The binder covered a mixed surface on a cupin domain-containing protein from Enterobacterales. Strands and loops supplied a largely hydrophobic patch, while a neighbouring helix and loop offered charged side chains and backbone groups available for hydrogen bonding.

Target sequence: MIKAFSKEIAKALVDPLVGIGIAELAKGKALNSFGTRIAAGKKVGCHAHFHGEEWYIILAGRGRMYLGDVENQKLVNFRNHNVKQGDIFCIPPGTAHQLQAESQLDLIFLCPNSHLETDRILFPDMC

Starting design, a helical minibinder of 93 residues: SEAEKIVKEMQELLEKPEELDQKKVMKFIVRVKKAVKNFKKDAPLYKKLMKERMNLIFSLAEGSPIPTIAKKFKKLVDALKELAANLDELIKN

Folding the sequences together gives this model.
Amino acid sequence: MIKAFSKEIAKALVDPLVGIGIAELAKGKALNSFGTRIAAGKKVGCHAHFHGEEWYIILAGRGRMYLGDVENQKLVNFRNHNVKQGDIFCIPPGTAHQLQAESQLDLIFLCPNSHLETDRILFPDMC
Amino acid sequence: SEAEKIVKEMQELLEKPEELDQKKVMKFIVRVKKAVKNFKKDAPLYKKLMKERMNLIFSLAEGSPIPTIAKKFKKLVDALKELAANLDELIKN
Repeated sequence: MIKAFSKEIAKALVDPLVGIGIAELAKGKALNSFGTRIAAGKKVGCHAHFHGEEWYIILAGRGRMYLGDVENQKLVNFRNHNVKQGDIFCIPPGTAHQLQAESQLDLIFLCPNSHLETDRILFPDMC
Repeated sequence: SEAEKIVKEMQELLEKPEELDQKKVMKFIVRVKKAVKNFKKDAPLYKKLMKERMNLIFSLAEGSPIPTIAKKFKKLVDALKELAANLDELIKN
């Protein structure tokens, strides 16, 4: 089924203290897709998954993706990258990530169902 | 029913909302979906339940503060309670 990001993200609930909206987009058996809008200066909590990949497609705006590898329940090998409109990237299992918006940031992420439910482990902020 | 048992457990947890954490909330998010897996998916009460469940999931993913999580947890409880009161119309043939 076809979904329009702009229509679905407009319906998303946003906590003004958090400044993030998430909307369901297309759903598949192996992957689901979600739209996300992050207000300028806001960030997603740092987290990792241990099964499956998570793909990000930046639709508009710019931000910074912070990364760290999980070893013995700690983060190592810290790095970060600017992300901007048109970028696509994959977060492998075992890599903790935290996305921060510099401008308002619109993106799609694709992941297995488990990444929002049972396979989501929190870590201390990298930014 | 399993739905009614889950409602009672969730209501007990809401008596001390400050003790809610991601692990406890995720436990019920999973249990709710399992409890209704055989229900008619086009039924309005099923759709309402799944919407409230997804809203709670997103609130966790966004990092919402505990009072916001508790409000959405309560909405999930209320939706499950309403569904449990109408089980005969919701179960697949």

All structures and effects on binding were computed rather than measured, so they may be mistaken.

The binder's third helix lay across the target's Ile20, Ile22, Phe34 and Leu116. Its second helix met the target's Glu117, Arg120 and Leu122, and its fourth reached the target's Asp15. Each candidate was made from the best design so far, initially the starting design, and compared with it.

## Candidate 1: positions 22 and 68

The binder received asparagine in place of Gln22 and serine in place of Thr68. Gln22 had hydrogen-bonded to the target's Arg120 backbone and touched Leu122, while Thr68 had hydrogen-bonded to target Asp15. The pair was expected to reduce affinity greatly. No reliable binding arrangement emerged. Asparagine may have been too short to reach the backbone, though serine's missing methyl group could also have mattered.

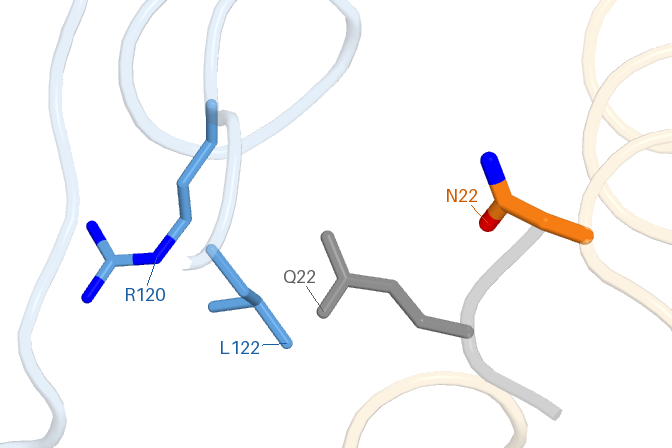
Asparagine (orange) in place of Gln22 (gray), overlaid on the earlier pose, with target Arg120 and Leu122 (blue). In every panel, a dashed line is a polar contact in that particular model; a bond that most other predictions lack is treated as absent in the text.

## Candidate 2: positions 61 and 64

Proline went in place of Ala61, whose backbone had hydrogen-bonded to target Arg120, and valine in place of Ser64, a loop residue that had grazed target Val18. This was a far poorer predicted binder, with no dependable placement on the target. Proline lacks an amide hydrogen and could have distorted the third helix, but its effect was not isolated.

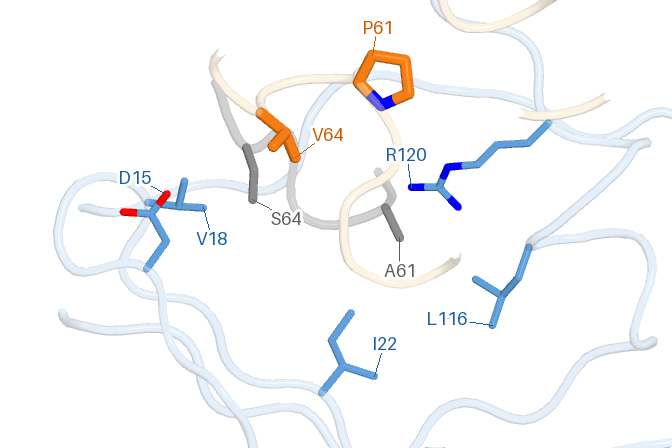
Proline and valine in place of Ala61 and Ser64, overlaid on the earlier pose near target Val18 and Arg120.

## Candidate 3: positions 26 and 58

This candidate had aspartate in place of Met26, which had rested against target Glu117, and leucine in place of Phe58, which had covered target Ile22, Ala23, Glu24 and Phe34. A large reduction in affinity was expected. The bound geometry was uncertain, but repulsion between aspartate and the target's glutamate and loss of the aromatic ring were both plausible causes.

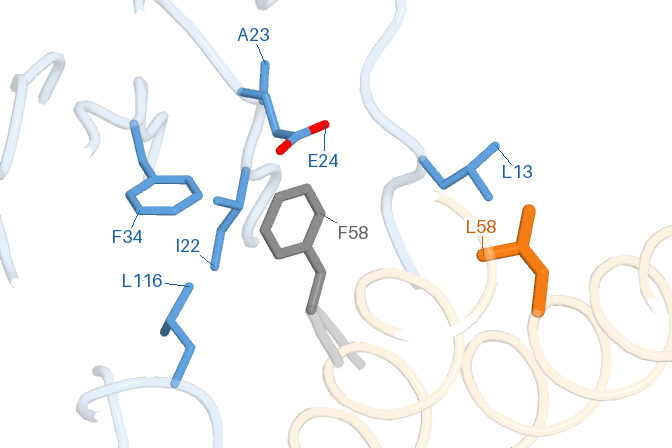
Leucine in place of Phe58, superimposed on the earlier pose beside target Ile22 and Phe34.

## Candidate 4: positions 53 and 65

Glutamine was put in place of Arg53, the third helix's salt-bridge partner for target Glu117, and serine in place of Pro65, which had brushed target Val18. The result was a much poorer predicted binder that could not be positioned reliably. Neutral glutamine could not have formed a salt bridge, and serine may have loosened the binder's loop.

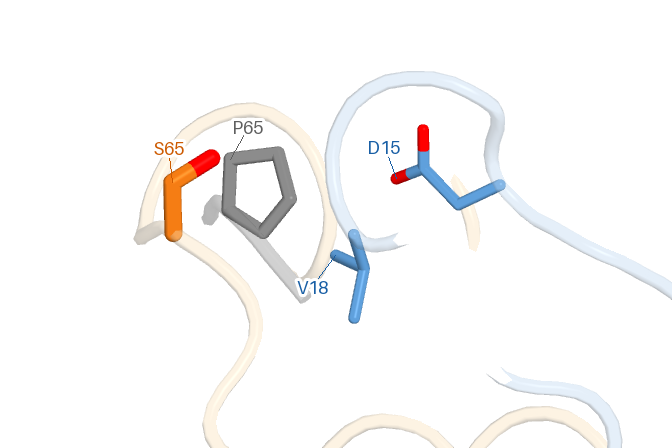
Serine in place of Pro65, with target Asp15 and Val18.

## Candidate 5: positions 58 and 62

The third helix took asparagine in place of Phe58 and alanine in place of Glu62. The phenylalanine had lain over the target's strands, and the glutamate against target Ile20 and Ile22. These mutations were expected to reduce affinity. Asn58 touched only target Ile22, and Ala62 only target Ile20. A small polar amide probably suited this hydrophobic patch less well than an aromatic ring.

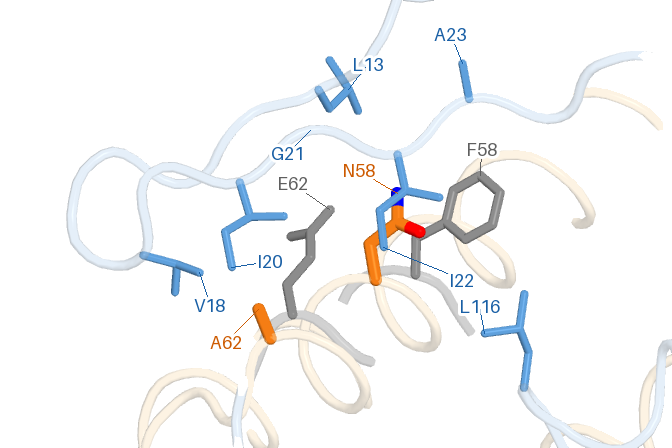
Asparagine and alanine in place of Phe58 and Glu62, near target Ile20 and Ile22.

## Candidate 6: positions 53 and 65

Here lysine stood in place of Arg53, which had paired with target Glu117, and valine in place of Pro65, which had lightly touched target Val18. Affinity was expected to fall sharply, and no convincing complex was obtained. Since lysine kept the positive charge, the loss may have reflected arginine's longer reach and forked hydrogen-bonding group, proline's rigidity, or both.

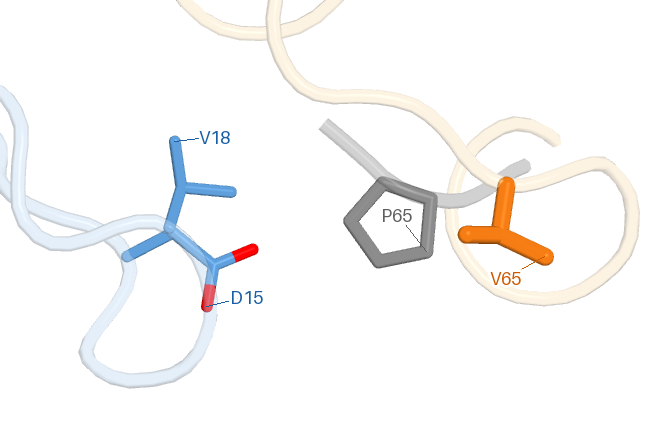
Valine in place of Pro65, laid over the earlier pose beside target Asp15 and Val18.

## Candidate 7: positions 57 and 62

Serine in place of Ile57 was combined with methionine in place of Glu62. The isoleucine had contacted target Leu116 and Glu117, and the glutamate target Ile20 and Ile22. The candidate was a far poorer predicted binder, and its contacts could not be assigned with confidence. Small, polar serine probably removed hydrophobic support against the target's helix.

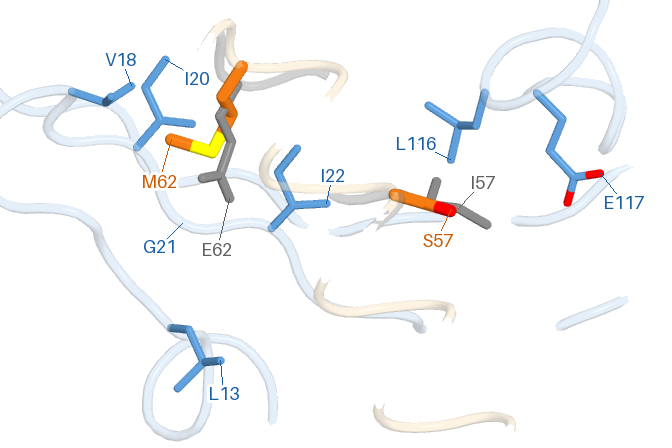
Serine and methionine in place of Ile57 and Glu62, overlaid on the earlier pose with target Ile20, Ile22, Leu116 and Glu117.

## Candidate 8: positions 68 and 72

The fourth helix received valine in place of Thr68, the hydrogen-bond partner of target Asp15, and asparagine in place of Lys72, which had made no lasting contact. This made a poorer predicted binder. Val68 still touched the target's aspartate, while Asn72 found no steady partner. Valine resembles threonine in shape but lacks its hydroxyl, so the lost hydrogen bond was a likely cause.

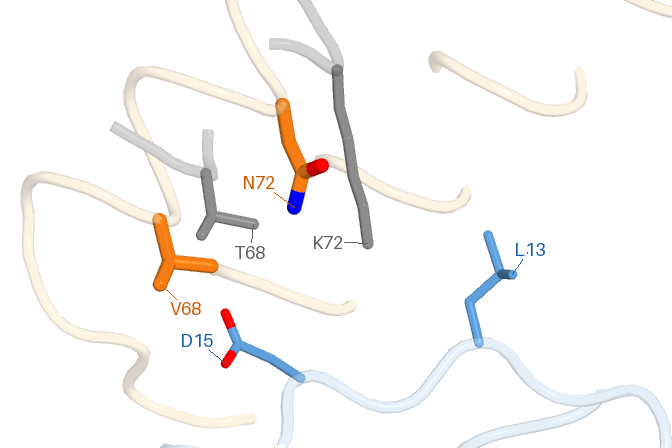
Valine and asparagine in place of Thr68 and Lys72, with target Leu13 and Asp15.

## Candidate 9: positions 22 and 55

Glutamate went in place of both Gln22, which had met target Arg120 and Leu122, and Asn55, which had leaned on target Leu13 from the third helix. Together they were expected to reduce affinity severely, and the binding mode was unresolved. Glutamate normally cannot donate a side-chain hydrogen bond as glutamine can, and a charge beside the target's leucine may also have been costly.

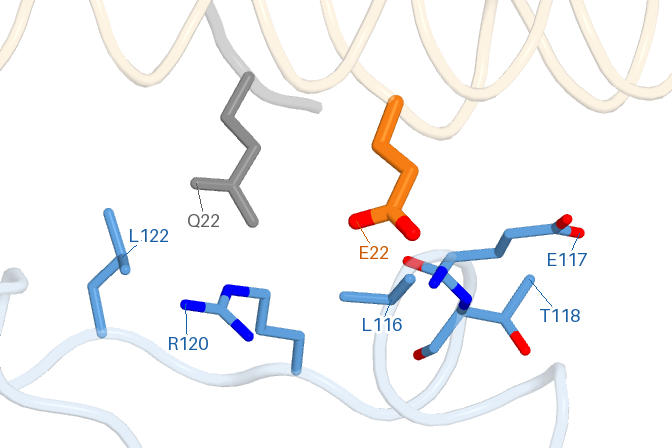
Glutamate in place of Gln22, superimposed on the earlier pose near target Arg120 and Leu122.

## Candidate 10: positions 26 and 68

The mutations were arginine in place of Met26, which had lain against target Glu117, and serine in place of Thr68, which had hydrogen-bonded to target Asp15. A much poorer predicted binder resulted, without a trustworthy bound structure. Arginine might have been hard to accommodate despite its complementary charge. However, Ser68 had also appeared in candidate 1 and could have contributed both times.

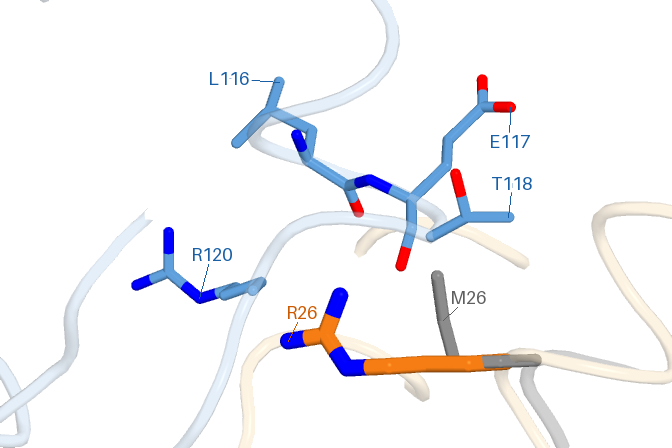
Arginine in place of Met26, laid over the earlier pose near target Glu117 and Arg120.

## Candidate 11: positions 72 and 76

Arginine was placed on the fourth helix in place of Lys72, with serine in place of Leu76. Neither old residue had touched the target consistently. The pair was expected to enhance affinity, and this became the best design so far. Arg72 now rested against target Leu13, while Ser76 made no steady contact. Arginine's longer side chain may have extended the interface, although neither mutation was tested alone.

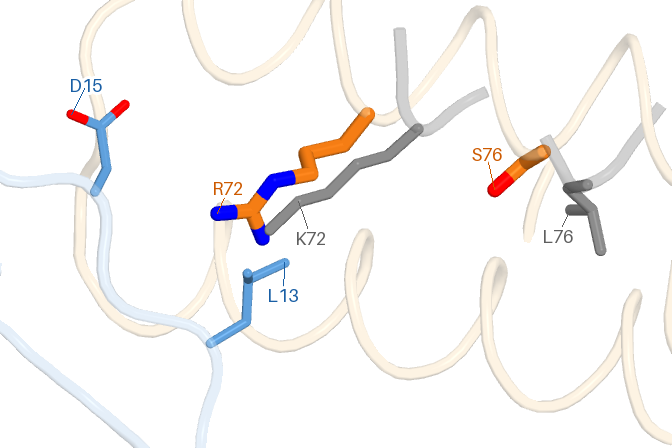
Arginine and serine in place of Lys72 and Leu76, with target Leu13 and Asp15.

## Candidate 12: positions 33 and 64

With Arg72 and Ser76 carried forward, histidine went in place of Lys33 on the second helix and leucine in place of Ser64. The old residues had only skimmed target Glu117 and Val18, respectively. Predicted affinity dropped steeply, and the binder's placement became uncertain. Such faint contacts did not explain the loss, though, as in candidate 2, a hydrophobic residue may have disturbed the loop.

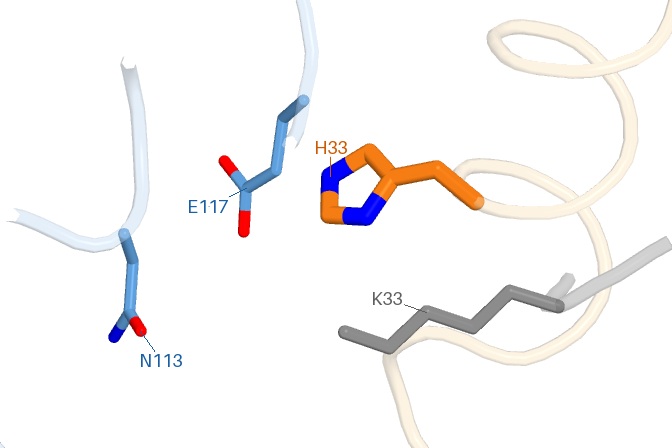
Histidine in place of Lys33, with target Asn113 and Glu117.

## Candidate 13: positions 62 and 72

This candidate carried methionine in place of Glu62 and tryptophan in place of Arg72. Glu62 had touched target Ile20 and Ile22 and, in the current design, formed a backbone hydrogen bond with target Gly45; Arg72 had touched target Leu13. Affinity was expected to stay about the same, so neither mutation was kept. Those contacts persisted and Met62 added target Val18 and Gly21, but binder Asn55 lost target Leu13. Gains and losses may have cancelled.

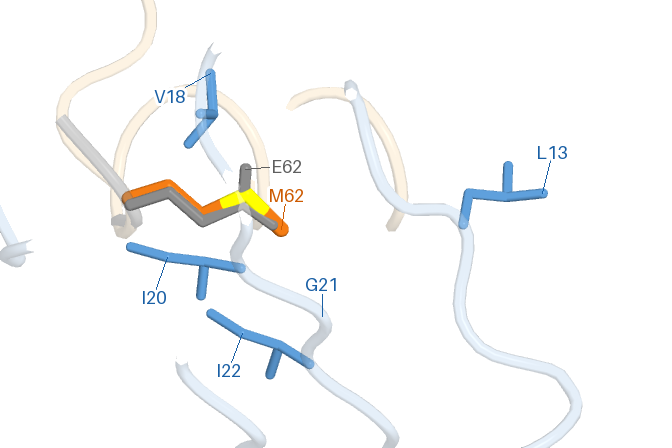
Methionine in place of Glu62, with target Val18, Ile20, Gly21 and Ile22.

## Candidate 14: positions 22 and 60

Isoleucine stood in place of Gln22, which had contacted target Leu122, and serine in place of Leu60, whose backbone had hydrogen-bonded to target Arg120. This was a far poorer predicted binder, lacking any well-defined position on the target. Isoleucine offered no side-chain hydrogen bonding, and serine may have weakened the packing that held the third helix in position.

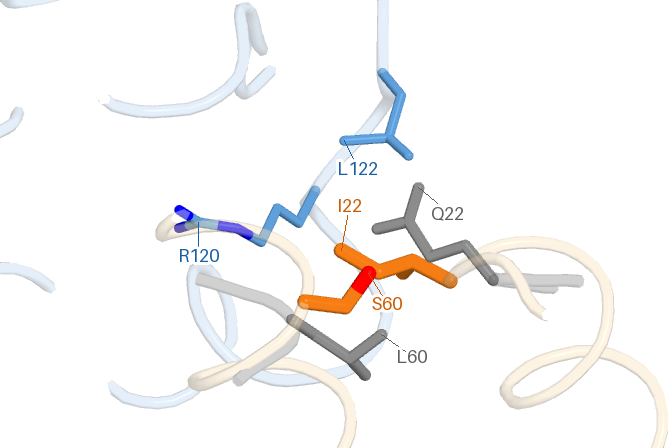
Isoleucine and serine in place of Gln22 and Leu60, with target Arg120 and Leu122.

## Candidate 15: positions 60 and 68

Glutamate in place of Leu60 accompanied phenylalanine in place of Thr68. The leucine's backbone had bonded to target Arg120, and the threonine had both touched and hydrogen-bonded to target Asp15. The combination was expected to reduce affinity greatly, and no credible complex emerged. A bulky ring probably fitted poorly beside the aspartate, and the added charge could have unsettled the third helix.

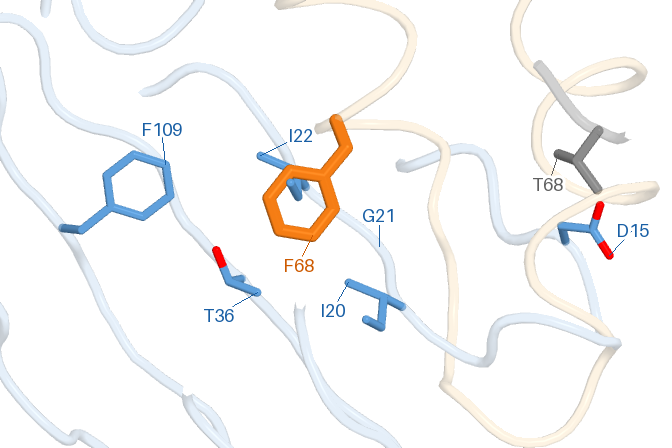
Phenylalanine in place of Thr68, overlaid on the earlier pose near target Asp15, Ile20 and Ile22.

## Candidate 16: positions 26 and 29

The second helix took glutamine in place of Met26, by now resting against target Arg120, and tyrosine in place of Ile29, which had grazed target Glu117. It was a comparable predicted binder and was not carried forward. Gln26 hydrogen-bonded to the target's backbone at Glu117 and Arg120, Tyr29 did so at Leu116 and Glu117, and binder Gln22 regained its bond to target Arg120. The new bonds may merely have repaid the cost of displacing water.

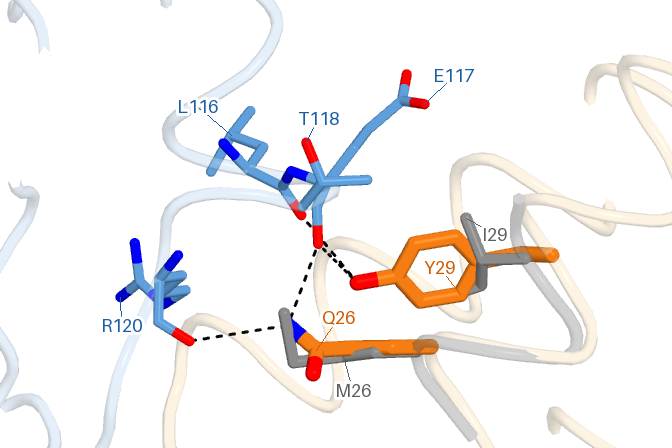
Glutamine and tyrosine in place of Met26 and Ile29, with target Leu116, Glu117 and Arg120.

## Candidate 17: positions 54 and 58

Lysine went in place of Met54, which had touched target Glu24, and tyrosine in place of Phe58, which had covered target Ile22, Ala23 and Phe34. Little change in affinity was expected, and the best design so far stood. Lys54 had no lasting contact, and Tyr58 met only target Ile22. The reduced contacts did not explain this tolerance, though retaining an aromatic ring may have helped.

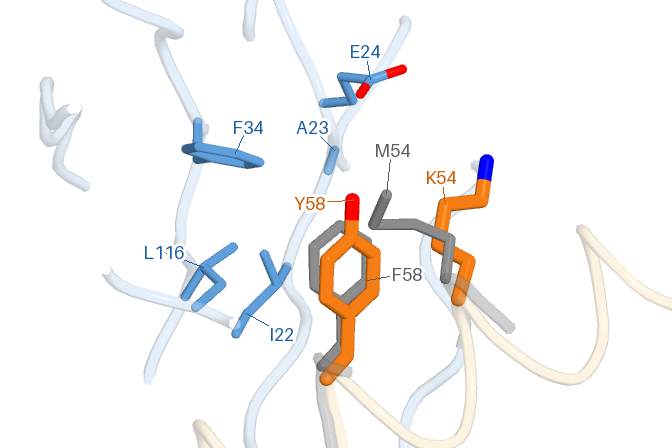
Lysine and tyrosine in place of Met54 and Phe58, with target Ile22, Glu24 and Phe34.

## Candidate 18: positions 28 and 62

Isoleucine in place of Phe28, a second-helix residue without steady target contact, was paired with alanine in place of Glu62, which had met target Ile20, Ile22 and Gly45. This was a better predicted binder, and both mutations were kept. Ile28 stayed off the interface and Ala62 touched only target Ile20, but binder Phe58 gained target Glu24 and Leu116, and binder Pro65 gained target Asp15. Removing a charge from the hydrophobic patch may have let Phe58, absent from candidate 5, settle closer, though Ile28 could also have contributed.

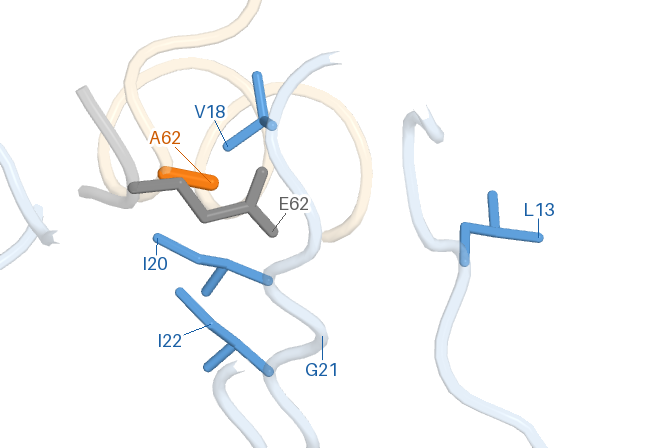
Alanine in place of Glu62, with target Ile20 and Ile22.

## What the predictions favored

Candidate 18 was the best design overall, carrying Ile28, Ala62, Arg72 and Ser76. It was a far better predicted binder than the starting design, with an interface modelled at moderate confidence.

Final sequence: SEAEKIVKEMQELLEKPEELDQKKVMKIIVRVKKAVKNFKKDAPLYKKLMKERMNLIFSLAAGSPIPTIAKRFKKSVDALKELAANLDELIKN

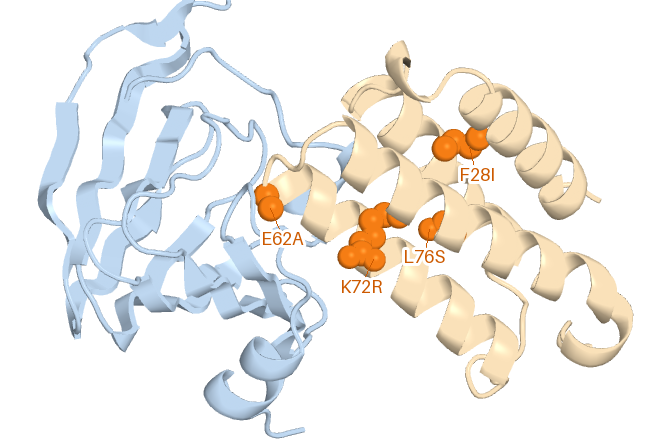
The final complex, with the target pale blue, the binder pale orange and side chains changed from the start as orange spheres.

The predictions favored a hydrophobic centre on the binder's third helix: isoleucine at 57 against target Leu116, an aromatic ring at 58 over the strands, and a small alanine at 62 beside target Ile20. Around it, they favored glutamine at 22 for the target's Arg120 backbone, arginine at 53 for target Glu117, threonine at 68 for target Asp15, and arginine at 72 alongside Asn55 against target Leu13. Because mutations came in pairs, each preference remained an inference.

They argued against small polar residues at binder positions 57 and 58, proline at 61, charges at 22, 26, 55 or 60, and changes to the loop's Ser64 and Pro65. Extra contacts or hydrogen bonds were not in themselves enough to raise predicted affinity.